# Substitutions in a minibinder against ribosomal silencing factor RsfS

The target was ribosomal silencing factor RsfS from Acidobacteriota.

Target sequence: MDERVWSALRAASDKKALDVVALDLRPLASFTDYFLIASGTNTRQVQAIADEVVERLKKEGTRAARVEGYKTAEWVLLDYGDFIFHIFEDKSRRFYDLERLWREAARIVLPAELRGEAGGGGGGSAAGGQP

Starting binder sequence: NPLLRRARDIYREIRRAAREGKVLLPFATTAYLVYKEYERLDREGLANPEIDALYESLLEYLEEKFDDLIEEYEAANQ

Here is the predicted structure of the unmutated complex.
């Protein structure tokens, strides 16, 4: 994945994003290379995650082509062309189930510090648990 | 192409619902991306039975989720 994707993931991690996953869409579609998906515990945290991603990438010279859903922050979509960052409030993530729609996409294994599992996973999984 | 028309029709219904506040805008964008990708594959002569089967399953999922969302909206606003 290119450096802008890593910068976005680090920005989300700095704002305590939860359950962070990355999907490789390159074999399935031409409109983007990667989906990044993360959760906030509430809509204010979703906005904070989105703000930090946008600010950090802007500082590095990259602007989102499209930002959707920021105001209500139940599902924020940040379109960077080569990747799309989906930031959900937790209930909306379970309801829309975007990962099931794109389940044919390979999951990219992220470093533990970027996954948002609080060093051991929220569901009681040990640190060695697979995503 | 019937599958292309189905993709367009599904997107237009979801888009209309998003404008009416019944579904979230990024859901409409997701439907748009599916529709436009299949439109490109069809236009470029890259569609084949395997691609069509994949896109049929994507559209079935979008339709099912959309129906669920509209039912939830209508139940909450009766």
């Amino acid at each position: 994945m290119d450096e802008r994707v890593w910068s976005a993931l680090r920005a989300a991690s700095d704002k305590k994003a939860l359950d962070v996953v990355a999907l490789d869409l390159r074999p399935l579609a031409s409109f983007t290379d990667y989906f990044l998906i993360a959760s906030g515990t509430n809509t204010r945290q979703v906005q904070a995650i989105a703000d930090e991603v946008v600010e950090r990438l802007k500082k590095e010279g990259t602007r989102a082509a499209r930002v959707e859903g920021y105001k209500t922050a139940e599902w924020v979509l940040l379109d960077y062309g080569d990747f799309i960052f989906h930031i959900f409030e937790d209930k909306s993530r379970r309801f829309y189930d975007l990962e099931r729609l794109w389940r044919e996409a390979a999951r990219i294994v992220l470093p533990a510090e970027l996954r948002g599992e609080a060093g051991g996973g929220g569901g009681g999984s040990a640190a060695g648990g697979q995503p | 192409n019937p599958l292309l028309r189905r993709a367009r029709d599904i997107y237009r219904e979801i888009r209309r619902a998003a404008r009416e506040g019944k579904v979230l805008l990024p859901f409409a964008t997701t439907a748009y991306l599916v529709y436009k990708e299949y439109e490109r594959l069809d236009r470029e002569g890259l569609a084949n039975p395997e691609i069509d089967a994949l896109y049929e399953s994507l559209l079935e999922y979008l339709e099912e989720k959309f129906d669920d969302l509209i039912e939830e909206y209508e139940a909450a606003n009766q």

All structures and binding outcomes here were predicted, with no affinity measurements behind them.

## 1. P26M

P26M ranked far lower than the parent sequence, at this point the starting binder. The proline, in binder helix 2, had rested against target E68, W75 and L77. Methionine reached the same residues, but binder F27 lost contact with target W75, and binder T29 stopped packing against target E68. The longer, flexible side chain probably disturbed the fit of its neighbours.

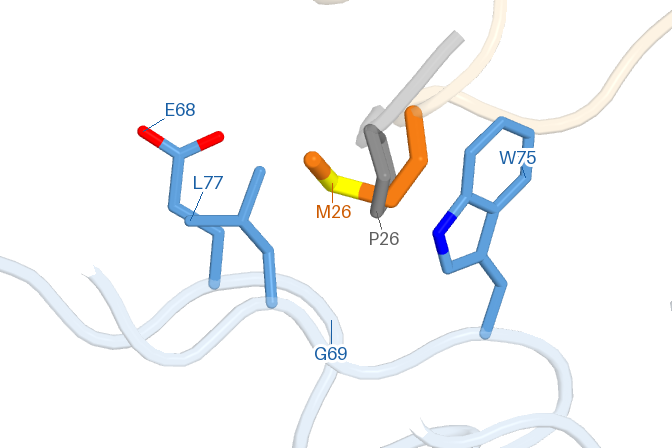
P26M is shown with the old side chain in gray, the new one in orange and target E68, G69, W75 and L77 in blue. These views use one predicted model apiece and draw its polar contacts as dashes; some don't hold up in repeat predictions, and the text doesn't count them.

## 2. P26L

Predicted binding was much weaker with P26L. The mutant could not be placed reliably, so the fate of proline's contacts with target E68, W75 and L77 was unclear.

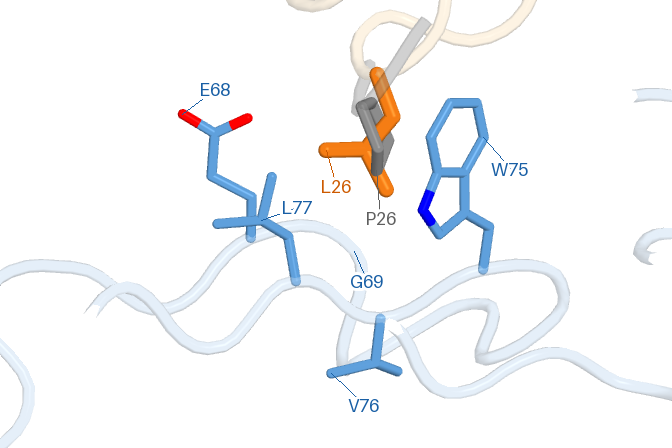
P26L is shown with target E68, G69, W75, V76 and L77.

## 3. V23M

V23M was predicted to be neutral and was not kept. In this binder loop, valine and methionine alike only grazed target Y96, which suggested that neither contributed much to the interface.

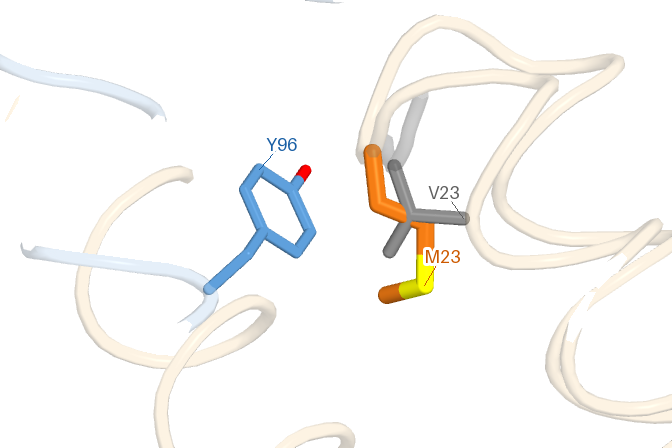
V23M is shown beside target Y96.

## 4. E37I

E37I was predicted to be strongly deleterious. The glutamate, in binder helix 2, had lain against the target loop residues A29, S30 and F31, hydrogen bonding to both the backbone and side chain of S30. Isoleucine, whose side chain cannot form such bonds, touched only F31. Binder R40 also lost its hydrogen bond to target S30.

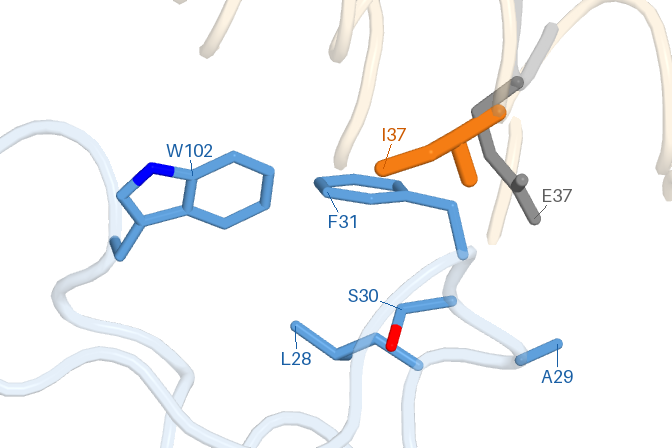
E37I is shown with target L28, A29, S30, F31 and W102.

## 5. E37L

The E37L mutant ranked far below the parent sequence. Leucine stayed against target S30 and F31, and binder P26 gained contact with target G69, but the hydrogen bonds from binder positions 37 and 40 to S30 disappeared. Nonpolar contact with this loop appeared to be a poor replacement for polar bonding.

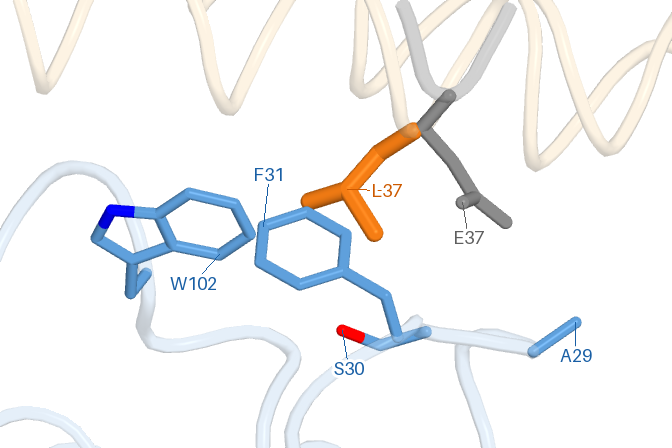
E37L is shown with target A29, S30, F31 and W102.

## 6. E37V

E37V made predicted binding much weaker. The short valine retained only the contact with target F31, while binder P26 again reached target G69. Binder R40 kept its bond to target S30 this time, pointing to the loss of glutamate's own interactions as the main cost.

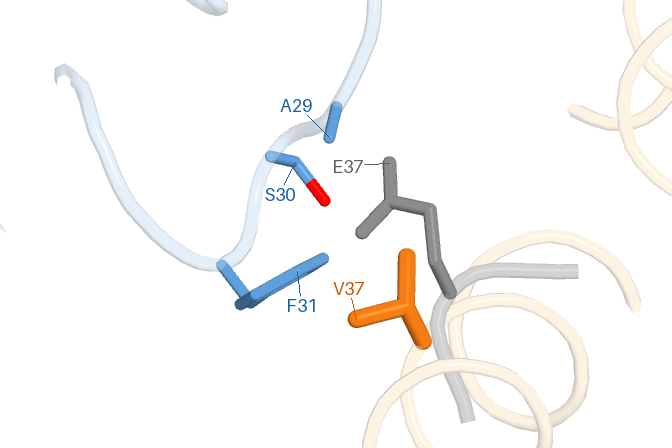
E37V is shown with target A29, S30 and F31.

## 7. E37H

With E37H, the binder ranked far lower. Histidine contacted target S30 and F31 and kept a hydrogen bond to the S30 backbone, and binder P26 picked up target G69. However, the bond to the S30 side chain and the contact with target A29 were gone. A polar ring apparently could not match the geometry or charge of the carboxylate.

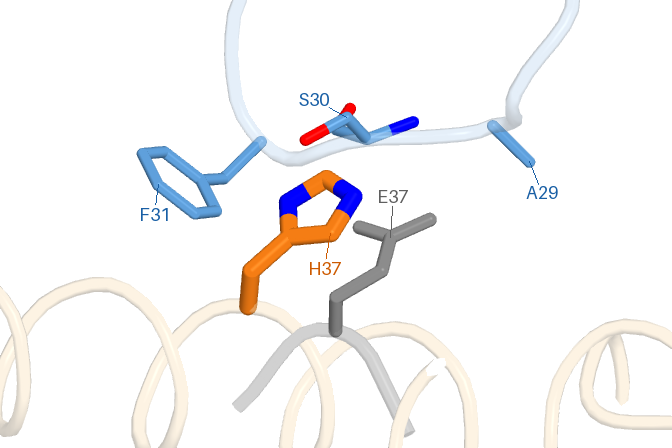
E37H is shown with target A29, S30 and F31.

## 8. P26I

P26I was predicted to be highly deleterious. No dependable bound arrangement emerged to compare with proline's fit against target E68, W75 and L77, so contacts could not explain the drop.

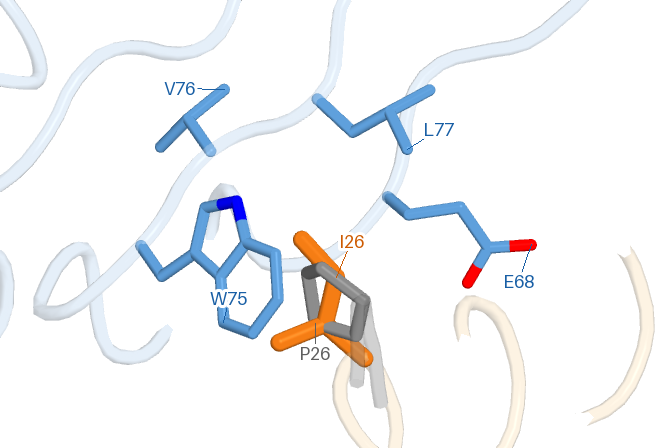
P26I is shown with target E68, W75, V76 and L77.

## 9. P26V

Predicted binding fell sharply with P26V. Valine kept proline's contacts with target E68 and W75 but missed L77. Nearby, binder L24, L25 and T29 lost their packing against target E74, E68 and L77, respectively. Even a residue near proline's size seemed to unsettle this stretch, perhaps through its branching close to the backbone.

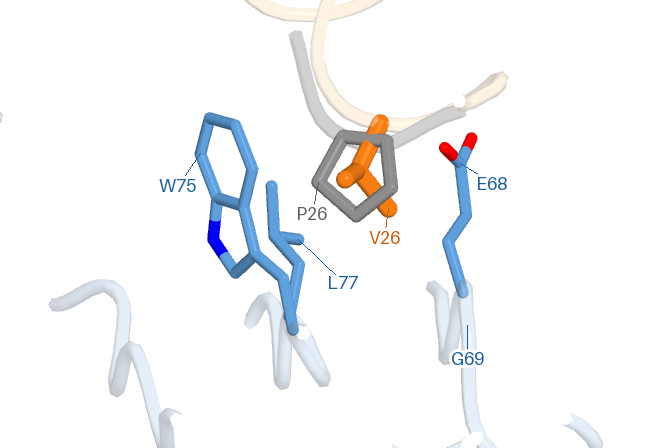
P26V is shown with target E68, G69, W75 and L77.

## 10. P26S

P26S ranked lower than the parent sequence, though by less than the earlier substitutions here. Serine stayed against target W75 and L77 and added a hydrogen bond to the W75 backbone, but lost target E68. Its small size may have limited the disruption without replacing the packing and rigidity of the proline ring.

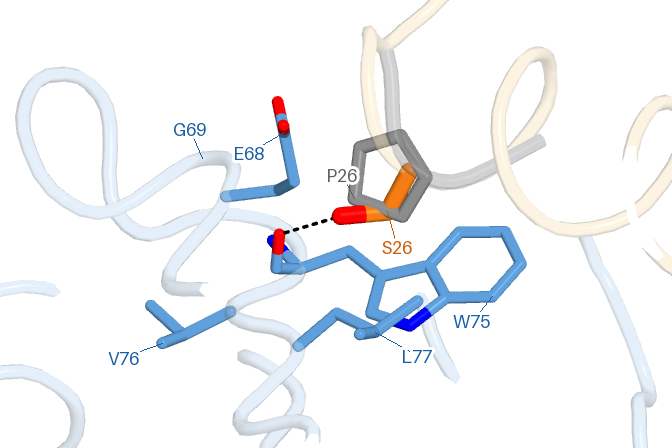
P26S is shown with target E68, G69, W75, V76 and L77.

## 11. Y55M

Y55M left the ranking essentially unchanged and was not carried forward. The tyrosine, in binder helix 3, had only brushed target L28, and methionine made no consistent target contact. There was apparently little to lose at this position.

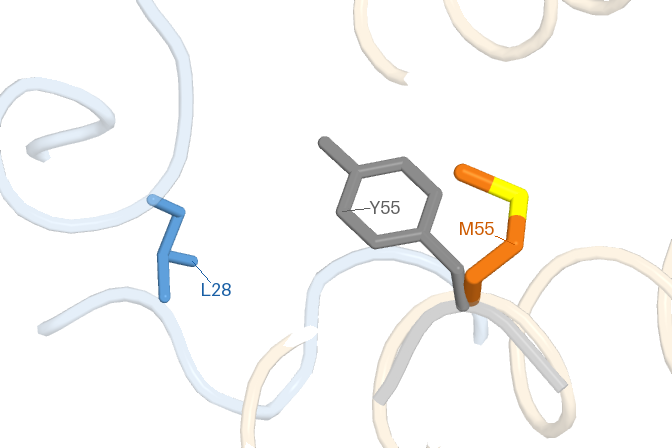
Y55M is shown beside target L28.

## 12. E37T

E37T weakened predicted binding, though less severely than the other replacements of this glutamate. Threonine contacted only target F31. Binder R40 lost its bond to target S30, and binder V34 lost contact with target W102. New contacts from binder P26, T29 and I51 to target G69, R66 and A29, respectively, may have offset part of the cost.

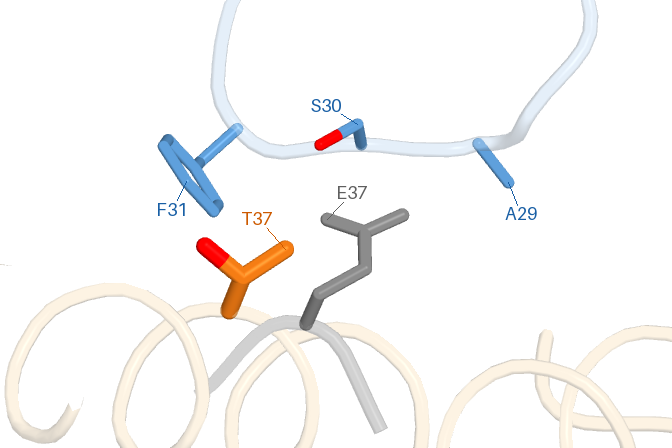
E37T is shown with target A29, S30 and F31.

## 13. L54R

L54R ranked higher, and this mutant became the parent sequence. The leucine, in binder helix 3, had lain against target E104, offering only a hydrocarbon surface to an acidic loop residue. Arginine preserved that packing and added a salt bridge to E104. The complementary charge was the likely source of the gain.

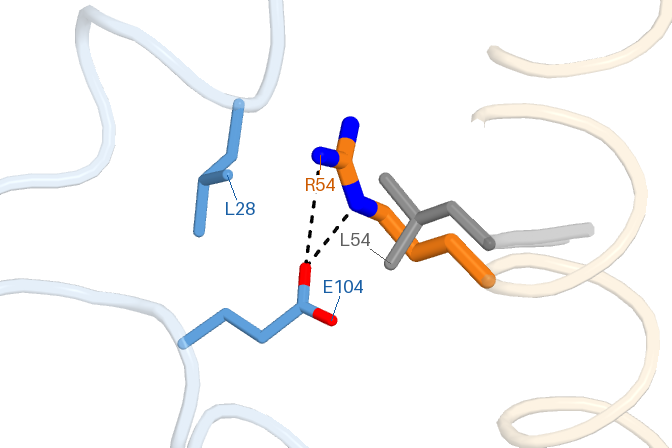
L54R is shown with target L28 and E104.

## 14. Y32R

Y32R was predicted to be beneficial and joined L54R in the parent sequence. The tyrosine, in binder helix 2, had made no persistent contact with the target. Arginine sat near target R66, a pairing of positive charges that would ordinarily repel. The contacts did not explain the improvement.

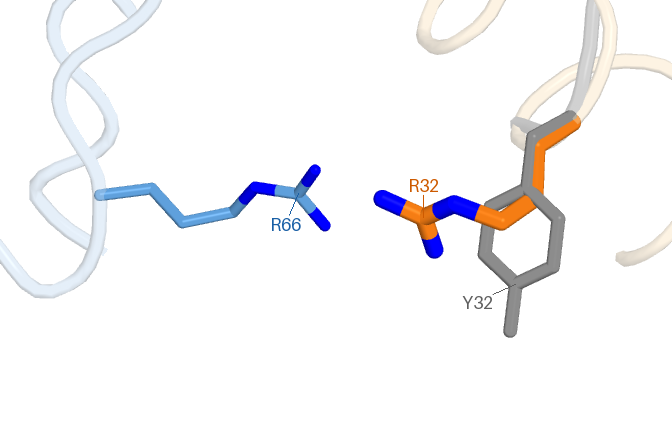
Y32R is shown beside target R66.

## 15. P26T

P26T ranked far below the L54R+Y32R parent sequence. There, proline had contacted target E68, G69, W75 and L77. Threonine kept E68 and W75 and, like serine, hydrogen bonded to the W75 backbone, but lost G69 and L77. The bond evidently did not compensate, and threonine's extra methyl group may have fitted less easily than serine.

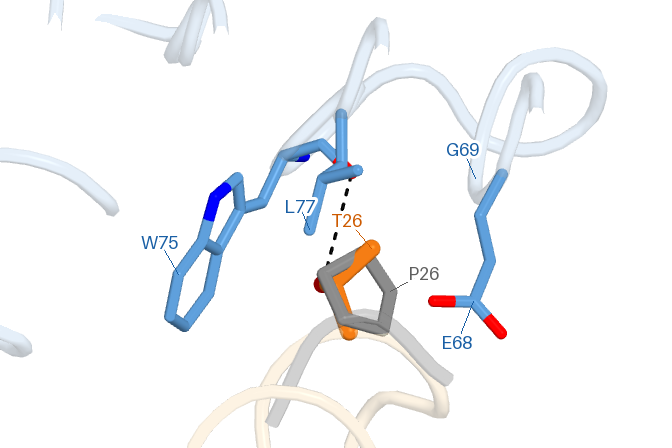
P26T is shown with target E68, G69, W75 and L77.

## 16. K65S

Predicted binding was weaker for K65S. The lysine, in binder helix 3, had stretched along F95 and Y96 of a target helix and hydrogen bonded to the F95 backbone. Serine, presumably too short to span the gap, had no stable target contact. A backbone hydrogen bond gained between binder L24 and target Y96 did not make up the difference.

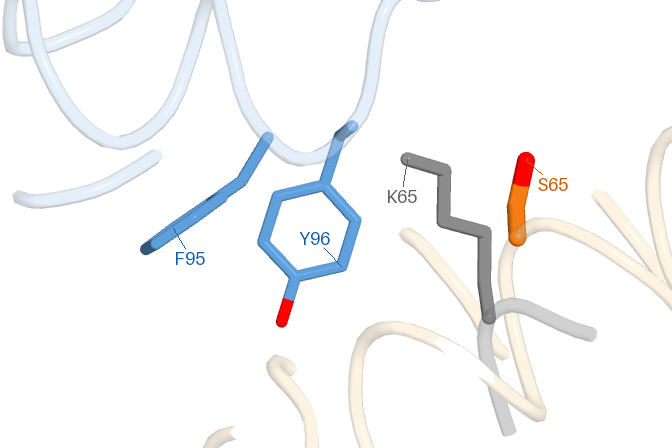
K65S is shown with target F95 and Y96.

## 17. P26I

P26I, now made in the L54R+Y32R parent sequence, was again predicted to be strongly deleterious. Isoleucine contacted target E68, W75 and L77 and exchanged G69 for V76. Meanwhile, binder L25, F27 and T29 lost their packing against target E68, W75 and L77, respectively. As with methionine, a larger residue seemed to fit only at its neighbours' expense.

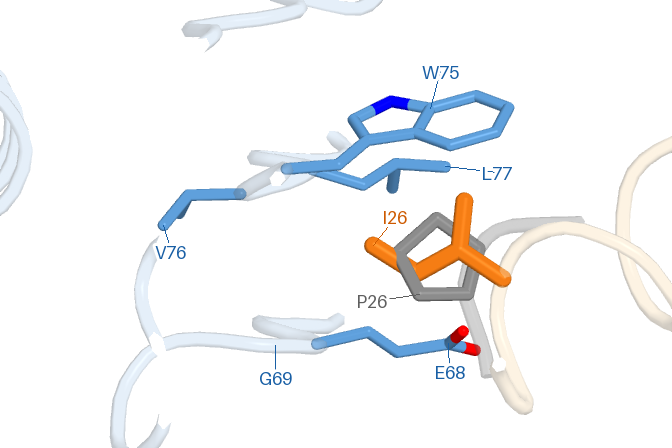
P26I is shown with target E68, G69, W75, V76 and L77.

## 18. L69F

The L69F mutant ranked lower. Leucine and phenylalanine both lay against target F95 and Y96 from binder helix 3, but in the mutant, binder K65 no longer packed against F95. The larger ring gained no new partner and may have crowded the lysine one helical turn away.

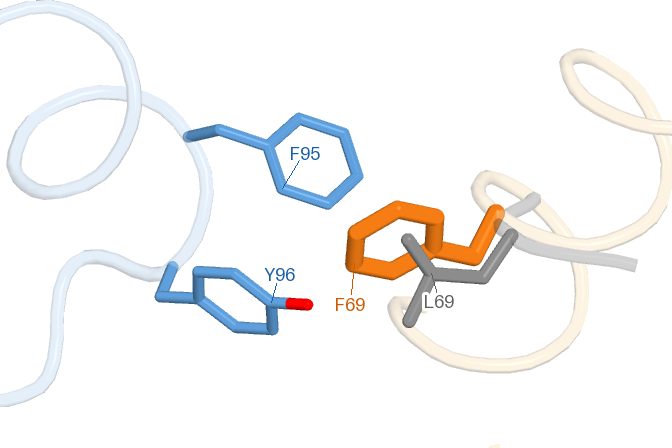
L69F is shown with target F95 and Y96.

## 19. L58M

L58M gave stronger predicted binding and was kept. The leucine, in binder helix 3, had contacted target L101, whereas methionine reached both L101 and W102. Its longer, unbranched chain probably followed this hydrophobic helical surface more closely. Binder E64 also gained a salt bridge to target R100, which may have helped, although binder K65 now lay near that same positive charge.

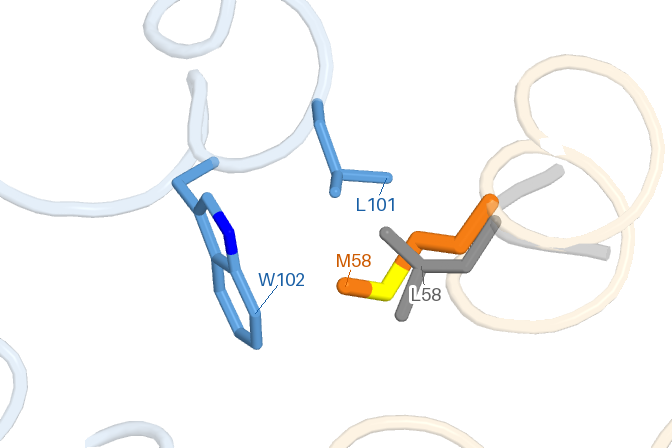
L58M is shown with target L101 and W102.

## The final design

The best design was Y32R+L54R+L58M, which ranked far higher than the starting binder and had a confidently predicted interface.

Final binder sequence: NPLLRRARDIYREIRRAAREGKVLLPFATTARLVYKEYERLDREGLANPEIDARYESMLEYLEEKFDDLIEEYEAANQ

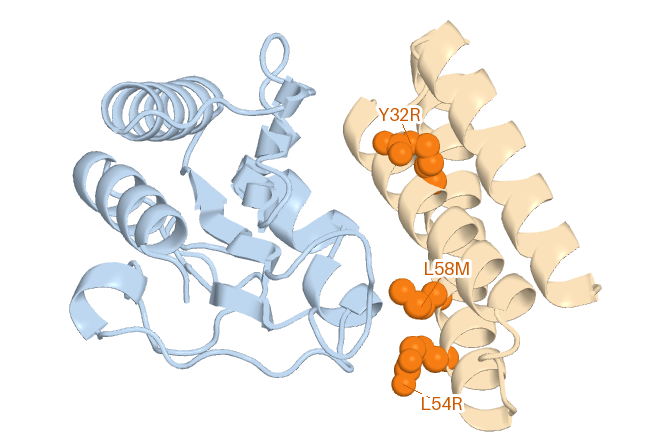
The whole final complex is shown with the target in pale blue, the binder in pale orange and the Y32R+L54R+L58M side chains as orange spheres.

## What RsfS wanted from a binder

In binder helix 2, the predictions favored proline at position 26, against the target strand residues E68, W75 and L77, with binder L24, L25, F27 and T29 packed around it. They also favored glutamate at 37, hydrogen bonding to target S30 alongside binder R40. Every replacement tried at 26 or 37 ranked lower.

Along binder helix 3, the preferred side chains were arginine at 54 to pair with target E104, methionine at 58 to cover target L101 and W102, and a long lysine at 65 with leucine at 69 against target F95 and Y96. Arginine was also favored at binder position 32, for no evident structural reason, while methionine made little difference at the peripheral positions 23 and 55.

The predictions argued most strongly against bulky or branched residues at binder position 26 and against aliphatic residues or histidine at 37. Serine at 26, threonine at 37, a short serine at 65 and a larger phenylalanine at 69 were less costly, but still disfavored.